The starting design was a 122-residue nanobody (VHH) modelled against the thioredoxin domain of chloroplastic thioredoxin M3 from rice (Oryza sativa subsp. japonica).

Target sequence: AYSPRGAKTITACSWNEYVICSDIPVLIEFWASWCGPCRMVHRIVDEIAQEYAGRIKCYKLDTDDYPQVATSYSIERIPTVLLFKDGEKTHSITGTLPKAVYVRAIEKSIS

Starting nanobody sequence: EVQLLESGGGEVQPGGSLRLSCAASGSPLSTISTSWYRQAPGKQREWVSTIKPDGGTLYAESVKGRFTISRDNAKNTLYLQMSSLRAEDTAVYYCARWGASDDSPNGNWQYWGQGTLVTVKP

Predicted structure:
């Protein structure tokens, strides 16, 4: 595991390696340090990363540090969680939603 | 309510300089990252530069070394100093910022100005 508490923070330099070329689905939270609602989604993503270890990869991307990546995926509100499969975006979940919403999207990607 | 108003655009020769301004009202620019974007006719909007609350700056590769973002907290105004301008810099330039976190239970939205046109003559 890349993080003792769950999802690994990624950078723009590692985007292609970790997201596009991944052989399993990838879940990515877009966040920023001043974003209060992002704290709730952080916890959900960390729980999911532990529960789905080896079946999906979970990452967090700081939009203040990597605005170019956020812009390329049209991230207009944070928190936003994107799901990727085979290098392609399959789901976009914007705002703070119950954990079950994220889990349902994950289950569709791995089934 | 957050309002953003860009100004300072105009026509300029290649190699010239312009300074864009973005006057903000409603809430301080210093508390959340603020950015410049641009959109040429028929193209997707692209990110240009960001200044973070702590003063850290980021630039798109295409403008690095030529553009400088800055912020005047007392005037609540964002600036983009553009130099060594090229034809490909022709675009409508927008400033944008995120909303305050506590005014939206479902997350923070980006707010955009109306834009200011920069034309670099061929």
């Amino acid at each position: 595991a890349y993080s003792p508490r769950g999802a690994k923070t990624i950078t723009a330099c590692s985007w292609n390696e970790y997201v596009i070329c991944s052989d399993i689905p990838v879940l990515i939270e877009f966040w920023a340090s001043w974003c209060g609602p992002c704290r709730m989604v952080h916890r959900i993503v960390d729980e999911i990363a532990q529960e789905y270890a080896g079946r999906i990869k979970c990452y967090k991307l700081d939009t203040d540090d990597y605005p170019q990546v956020a812009t390329s995926y049209s991230i207009e509100r944070i928190p936003t969680v994107l799901l990727f499969k085979d290098g392609e975006k399959t789901h976009s979940i914007t705002g703070t939603l119950p954990k079950a919403v994220y889990v349902r999207a994950i289950e569709k990607s791995i089934s | 309510e957050v309002q953003l108003l860009e100004s300072g655009g105009g026509e300029v020769q290649p190699g010239g300089s312009l300074r864009l301004s973005c006057a903000a009202s409603g809430s301080p620019l210093s508390t959340i990252s603020t950015s410049w974007y641009r959109q040429a006719p028929g193209k997707q909007r692209e990110w240009v530069s960001t200044i973070k609350p702590d003063g850290g700056t980021l630039y798109a590769e295409s403008v690095k070394g030529r553009f400088t973002i800055s912020r005047d907290n007392a005037k609540n105004t964002l600036y983009l100093q553009m130099s060594s301008l090229r034809a490909e810099d022709t675009a409508v330039y927008y400033c944008a910022r995120w909303g305050a976190s506590d005014d939206s239970p479902n997350g923070n939205w980006q707010y955009w100005g109306q834009g200011t046109l920069v034309t670099v003559k061929p």

Residues were numbered sequentially along each chain, not by an antibody scheme. All structures and changes in binding were computed predictions, and none was measured in the laboratory.

The nanobody laid CDR3 along the target's I75–P79 loop. Binder N108 and Q110 paired their backbones with target I78 and E76, respectively, while binder W98 lay against that loop and target W34. Binder N106 and W109 met target R77, and binder P105 formed a backbone hydrogen bond to target T96. In CDR1, I32 touched target W34 and S33 hydrogen-bonded to target D64. CDR2 residues K52 and L58 covered target D64, D65 and P67, and framework residues Y37 and W47 rested on the target helix bearing P67, Q68 and T71.

The first step, L58→T in CDR2, weakened predicted binding. The leucine had rested against target D65 and P67. No reliable pose emerged for the threonine variant, so its contacts could not explain the loss. The starting design remained the running best.

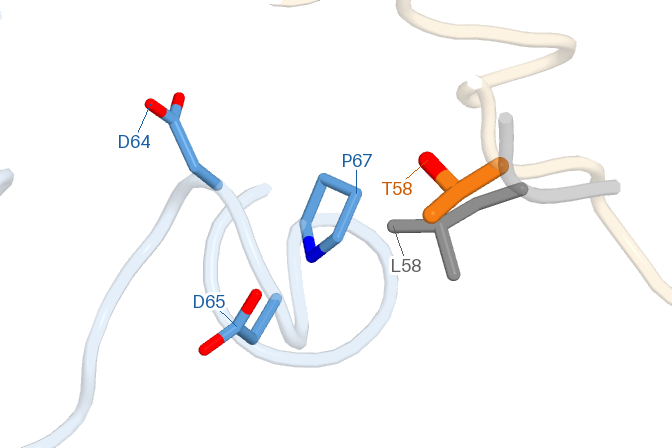
Binder L58→T beside target D64, D65 and P67, with the old side chain in gray, the new one in orange and target residues in blue. Throughout, dashed lines are the polar contacts of just the one model drawn; the text goes by what most predictions agree on, which may be fewer bonds.

N106→S in CDR3 left predicted binding about the same and was not kept. Both residues hydrogen-bonded to target R77 through the binder backbone, an interaction that plausibly depended little on which small polar side chain was attached.

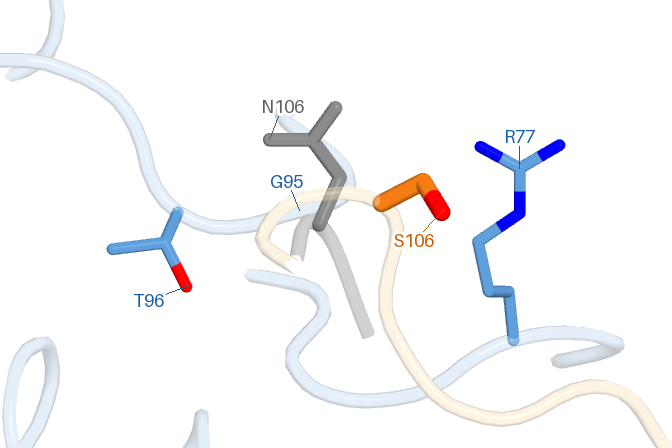
Binder N106→S with target R77, G95 and T96.

N108→Y in CDR3 was computed to be favorable and became part of the running best. The tyrosine retained the backbone pairing with target I78 and the contact with target W34, and it also reached target C35. Elsewhere, binder P53 came against W34, while binder N106 lost its bond to target R77. The aromatic ring probably covered the nonpolar W34–C35 surface better than a short amide could.

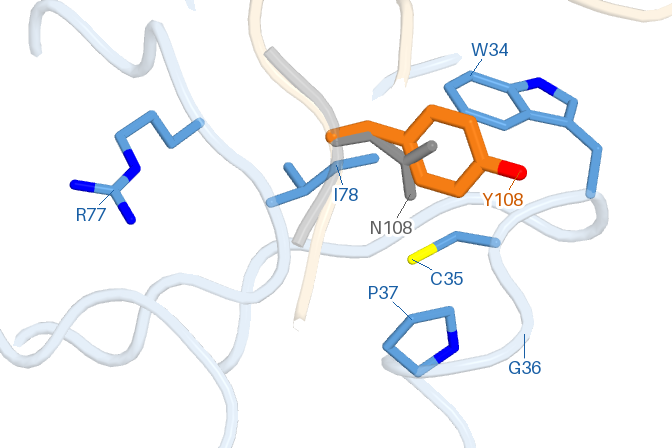
Binder N108→Y with target W34, C35, P37 and I78.

With S104→N in CDR3, predicted binding was essentially unchanged, and serine stayed. Either side chain only grazed target R77, so the amide apparently found no useful partner.

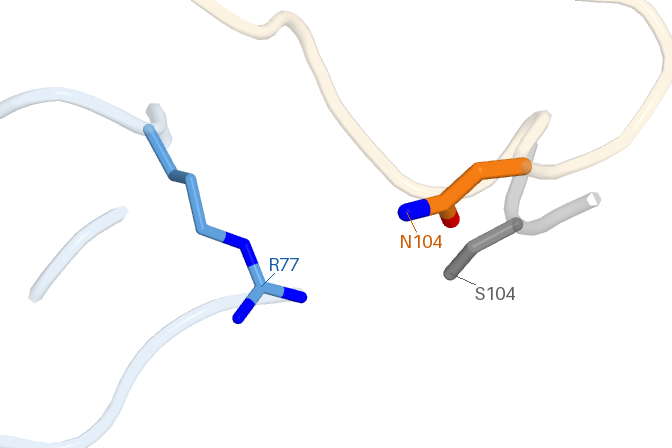
Binder S104→N near target R77.

S33→T + Y108→N, in CDR1 and CDR3, gave weaker predicted binding than the running best and was set aside. The threonine kept the hydrogen bond to target D64 and added packing against it. The asparagine gave up target C35, binder P53 left target W34, and binder N106 regained its bond to target R77. This reversal of the tyrosine's effects pointed to position 108 as the likely cause, although S33→T was not tested alone.

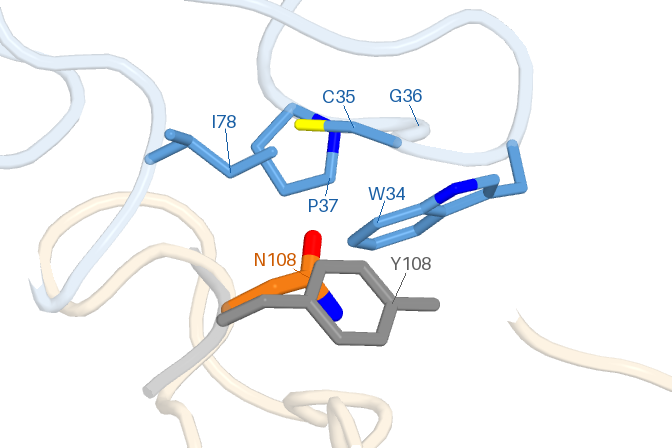
Binder Y108→N with target W34, C35, P37 and I78.

G107→R in CDR3 was computed to be unfavorable and was dropped. The glycine had made only glancing contact with target P37, I78 and P79. Arginine lay against target G95, and binder Y108 gained target P37, but the new positive charge sat close to target R77. Repulsion between the arginines probably outweighed the added packing.

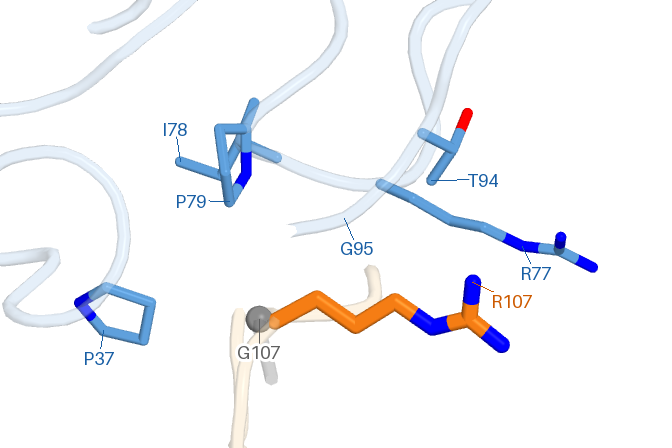
Binder G107→R among target P37, R77, I78, P79 and G95.

L58→N in CDR2 made no appreciable difference to predicted binding, so leucine was retained. Packing against target D65 and P67 gave way to a hydrogen bond with the D65 backbone, while binder S33 gained packing and a hydrogen bond with target W34. These gains may have offset the lost nonpolar contact.

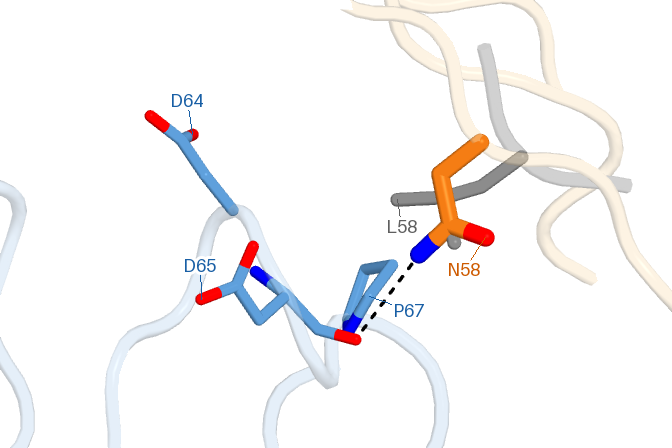
Binder L58→N beside target D64, D65 and P67.

After G107→V in CDR3, predicted binding stayed level with the running best, which kept its glycine. Valine brushed the same target residues as glycine, along with R77 and T94, and binder Y108 gained target P37. The site appeared to have room for an uncharged, branched side chain, though valine made no firm contact.

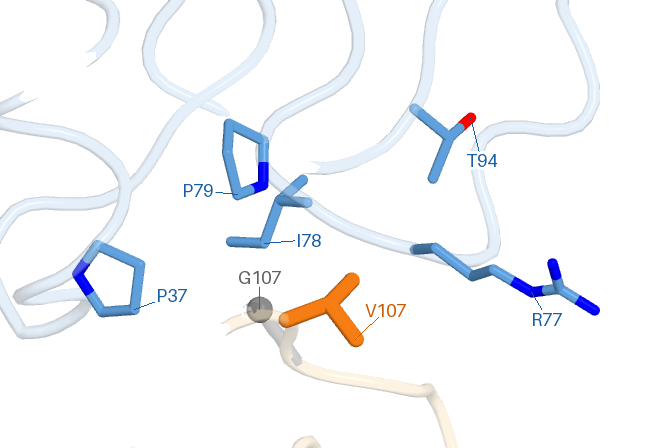
Binder G107→V among target P37, R77, I78, P79 and T94.

W109→Y in CDR3 was computed to be neutral and was not carried forward. Tyrosine lay against target R77 as tryptophan had and added a hydrogen bond to it, while binder Y108 again reached target P37. The contacts did not explain why these additions brought no benefit.

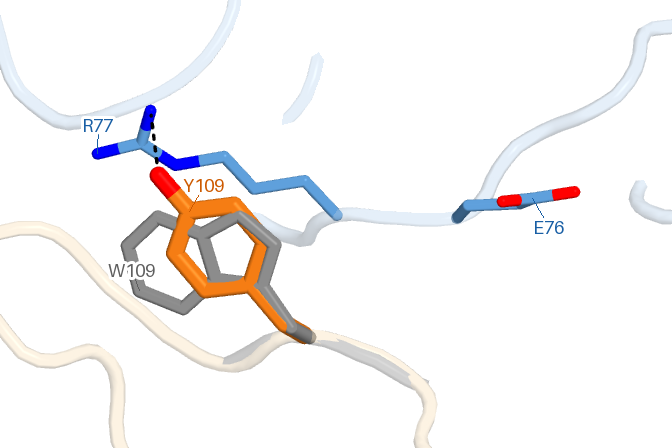
Binder W109→Y with target E76 and R77.

K52→S in CDR2 made predicted binding weaker, and lysine stayed. The lysine had run along target D64 and formed a salt bridge with target D65, whereas serine scarcely reached D64. New contacts between binder S33 and target W34 did not compensate. This acidic patch seemed to favor a long, positively charged partner.

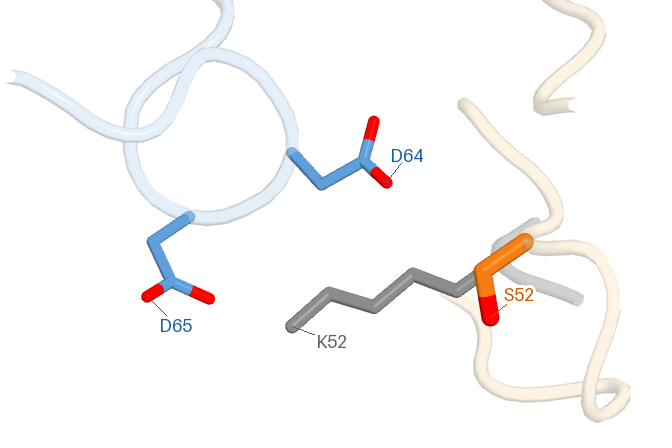
Binder K52→S beside target D64 and D65.

L58→K in CDR2 produced no clear change in predicted binding and was not adopted. Lysine kept the contact with target D65, without forming a salt bridge, and lost target P67. Binder S33 gained target W34, and binder Y108 gained target P37. Position 58 thus tolerated quite different chemistries. Threonine's branching near the backbone might have set it apart, but it was also tested in an earlier background.

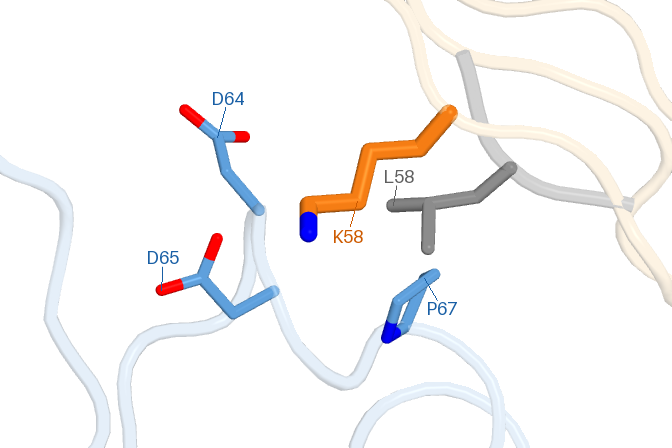
Binder L58→K beside target D64, D65 and P67.

G107→I + Q110→L, both in CDR3, strengthened predicted binding, and the pair entered the running best. In place of glycine's loose contacts, isoleucine settled against target R77, T94 and G95. Leucine preserved the backbone pairing with target E76 and added packing against it. Binder framework residue W112 also gained packing and a hydrogen bond with E76, and binder Y108 reached target P37. The aliphatic side chains plausibly improved the fit without adding charge near R77, but their separate contributions were not resolved.

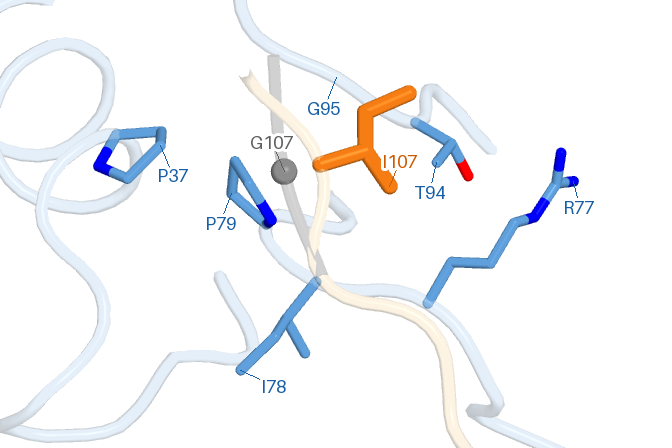
Binder G107→I among target P37, R77, T94 and G95.

Y108→L in CDR3 was computed to be unfavorable, so tyrosine remained. Leucine kept the backbone bond to target I78 and the contacts with target W34 and C35, but both it and binder N106 lost target P37. Hydrophobic character alone appeared insufficient, perhaps because the longer, flat ring covered more of this surface.

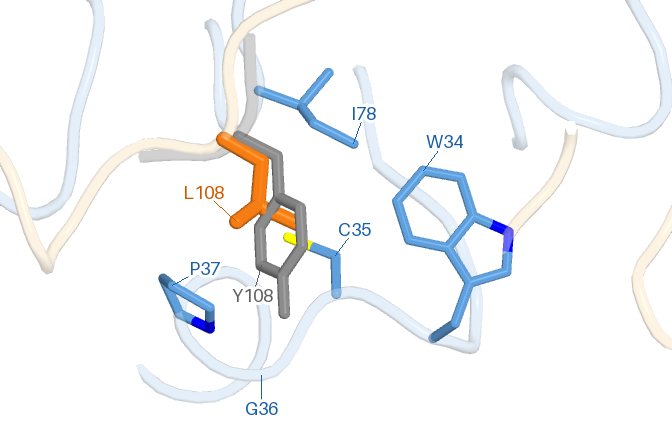
Binder Y108→L with target W34, C35, P37 and I78.

For N106→D + Y108→N in CDR3, predicted binding was weaker, and neither replacement was kept. Position 106 traded contact with target P37 for a hydrogen bond to target T96. Position 108 held on to target W34 and I78 but lost C35 and P37. Removal of the ring was a likely cause, given the earlier steps, although an effect of the aspartate could not be excluded.

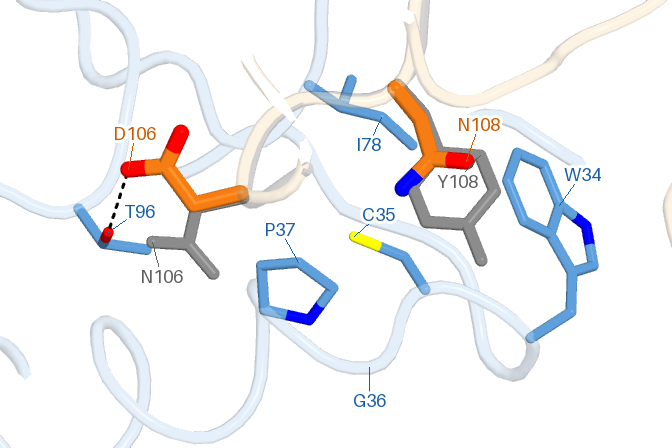
Binder N106→D + Y108→N with target W34, C35, P37, I78 and T96.

W109→Q in CDR3 led to stronger predicted binding and joined the running best. Glutamine lay against target R77, as tryptophan had, and binder L58 recovered contacts with target D65 and P67 that had lapsed along the way. A slimmer, flexible side chain may have let the nanobody seat better than either aromatic residue did, but the local contacts alone did not account for the gain.

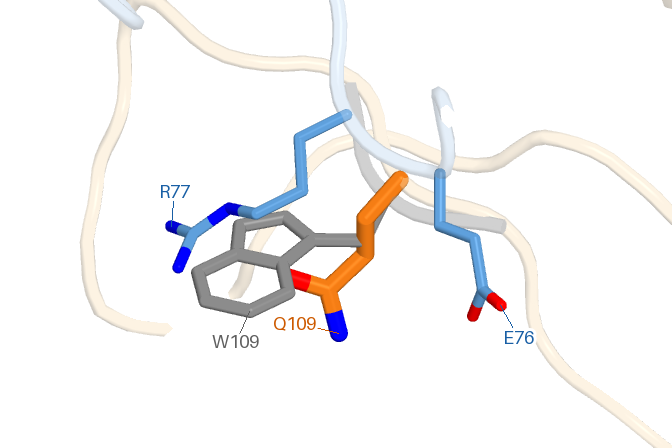
Binder W109→Q with target E76 and R77.

W98→N in CDR3 was computed to be unfavorable and was discarded. Tryptophan had spanned target W34, E76, R77 and I78, whereas asparagine touched only W34. The broad indole ring probably filled the space between these target loops in a way that a small polar group could not.

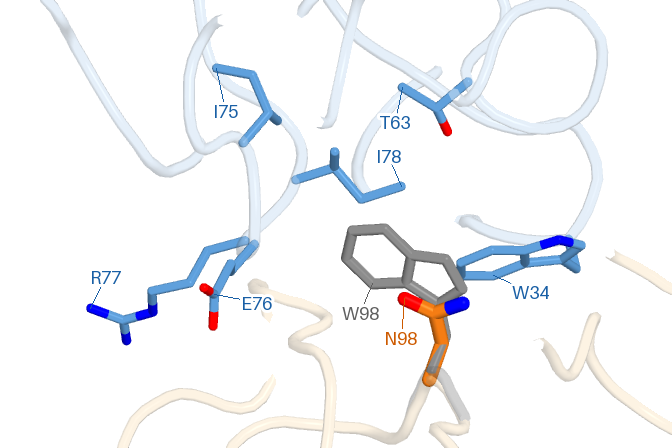
Binder W98→N among target W34, I75, E76, R77 and I78.

L29→I in CDR1 left predicted binding much as it was, and the running best stood. Neither isomer made lasting contact with the target, consistent with a conservative replacement outside the interface.

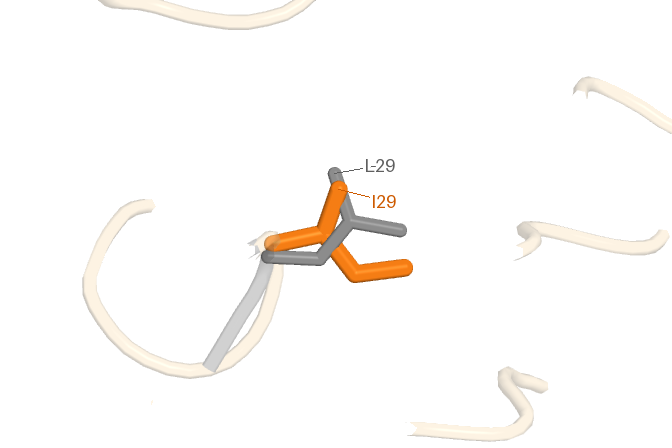
Binder L29→I, with no target residue close enough to be drawn.

D102→V in CDR3 was computed to have little effect and was not retained. It exchanged a negative charge for a nonpolar group, but neither residue engaged the target consistently, which probably explained the indifference.

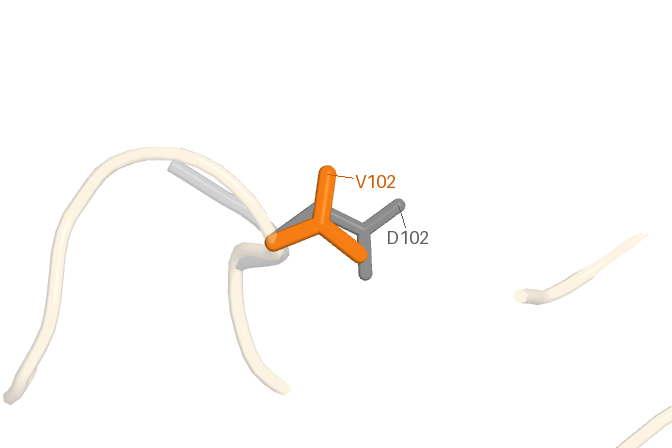
Binder D102→V, with no target residue near enough to be shown.

N106→S in CDR3, now made in the updated running best, gave comparable predicted binding, and asparagine stayed. Serine kept the contact with target T96 and lost the one with target P37, suggesting that this position's contact with P37 contributed little.

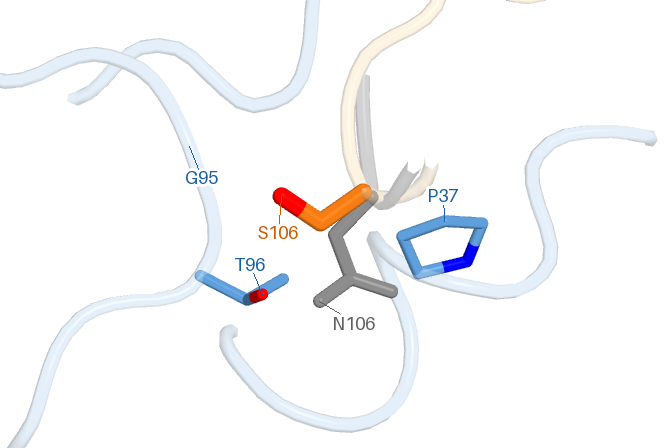
Binder N106→S with target P37, G95 and T96.

The best design overall carried G107→I + N108→Y + W109→Q + Q110→L, all in CDR3. Its predicted binding was far stronger than that of the starting design, and its interface was modelled with confidence.

Final nanobody sequence: EVQLLESGGGEVQPGGSLRLSCAASGSPLSTISTSWYRQAPGKQREWVSTIKPDGGTLYAESVKGRFTISRDNAKNTLYLQMSSLRAEDTAVYYCARWGASDDSPNIYQLYWGQGTLVTVKP

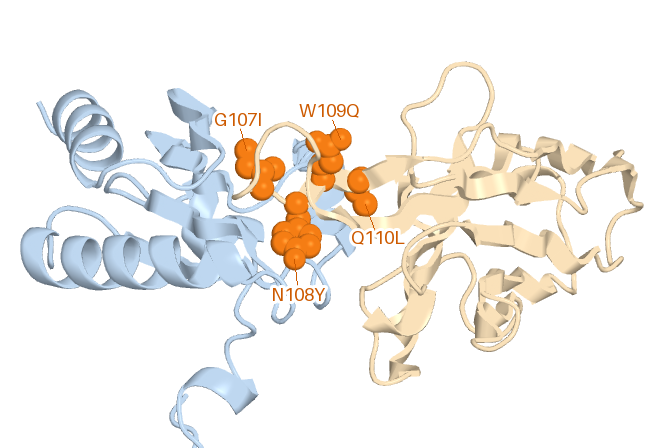
The whole final complex, with the target in pale blue, the binder in pale orange and side chains that differ from the start as orange spheres.

Taken together, the predictions favored a binder whose CDR3 backbone paired with target E76 and I78, supported by large aromatic side chains. Tryptophan at binder position 98 bridged target W34 and the E76–I78 stretch, and tyrosine at 108 covered target W34, C35 and P37. Aliphatic residues at binder positions 107 and 110 were favored as a pair, and glutamine was preferred to an aromatic ring at 109, beside target R77. At the target's acidic D64–D65 patch, the predictions favored the long, positive lysine at binder position 52.

Binder positions 29, 102, 104 and 106 were indifferent to the single replacements tried, and 58 accepted leucine, asparagine or lysine. The changes to avoid, by these predictions, were smaller nonaromatic residues at binder positions 98 or 108, loss of the salt bridge at 52, threonine at 58, and a positive charge at 107 next to target R77.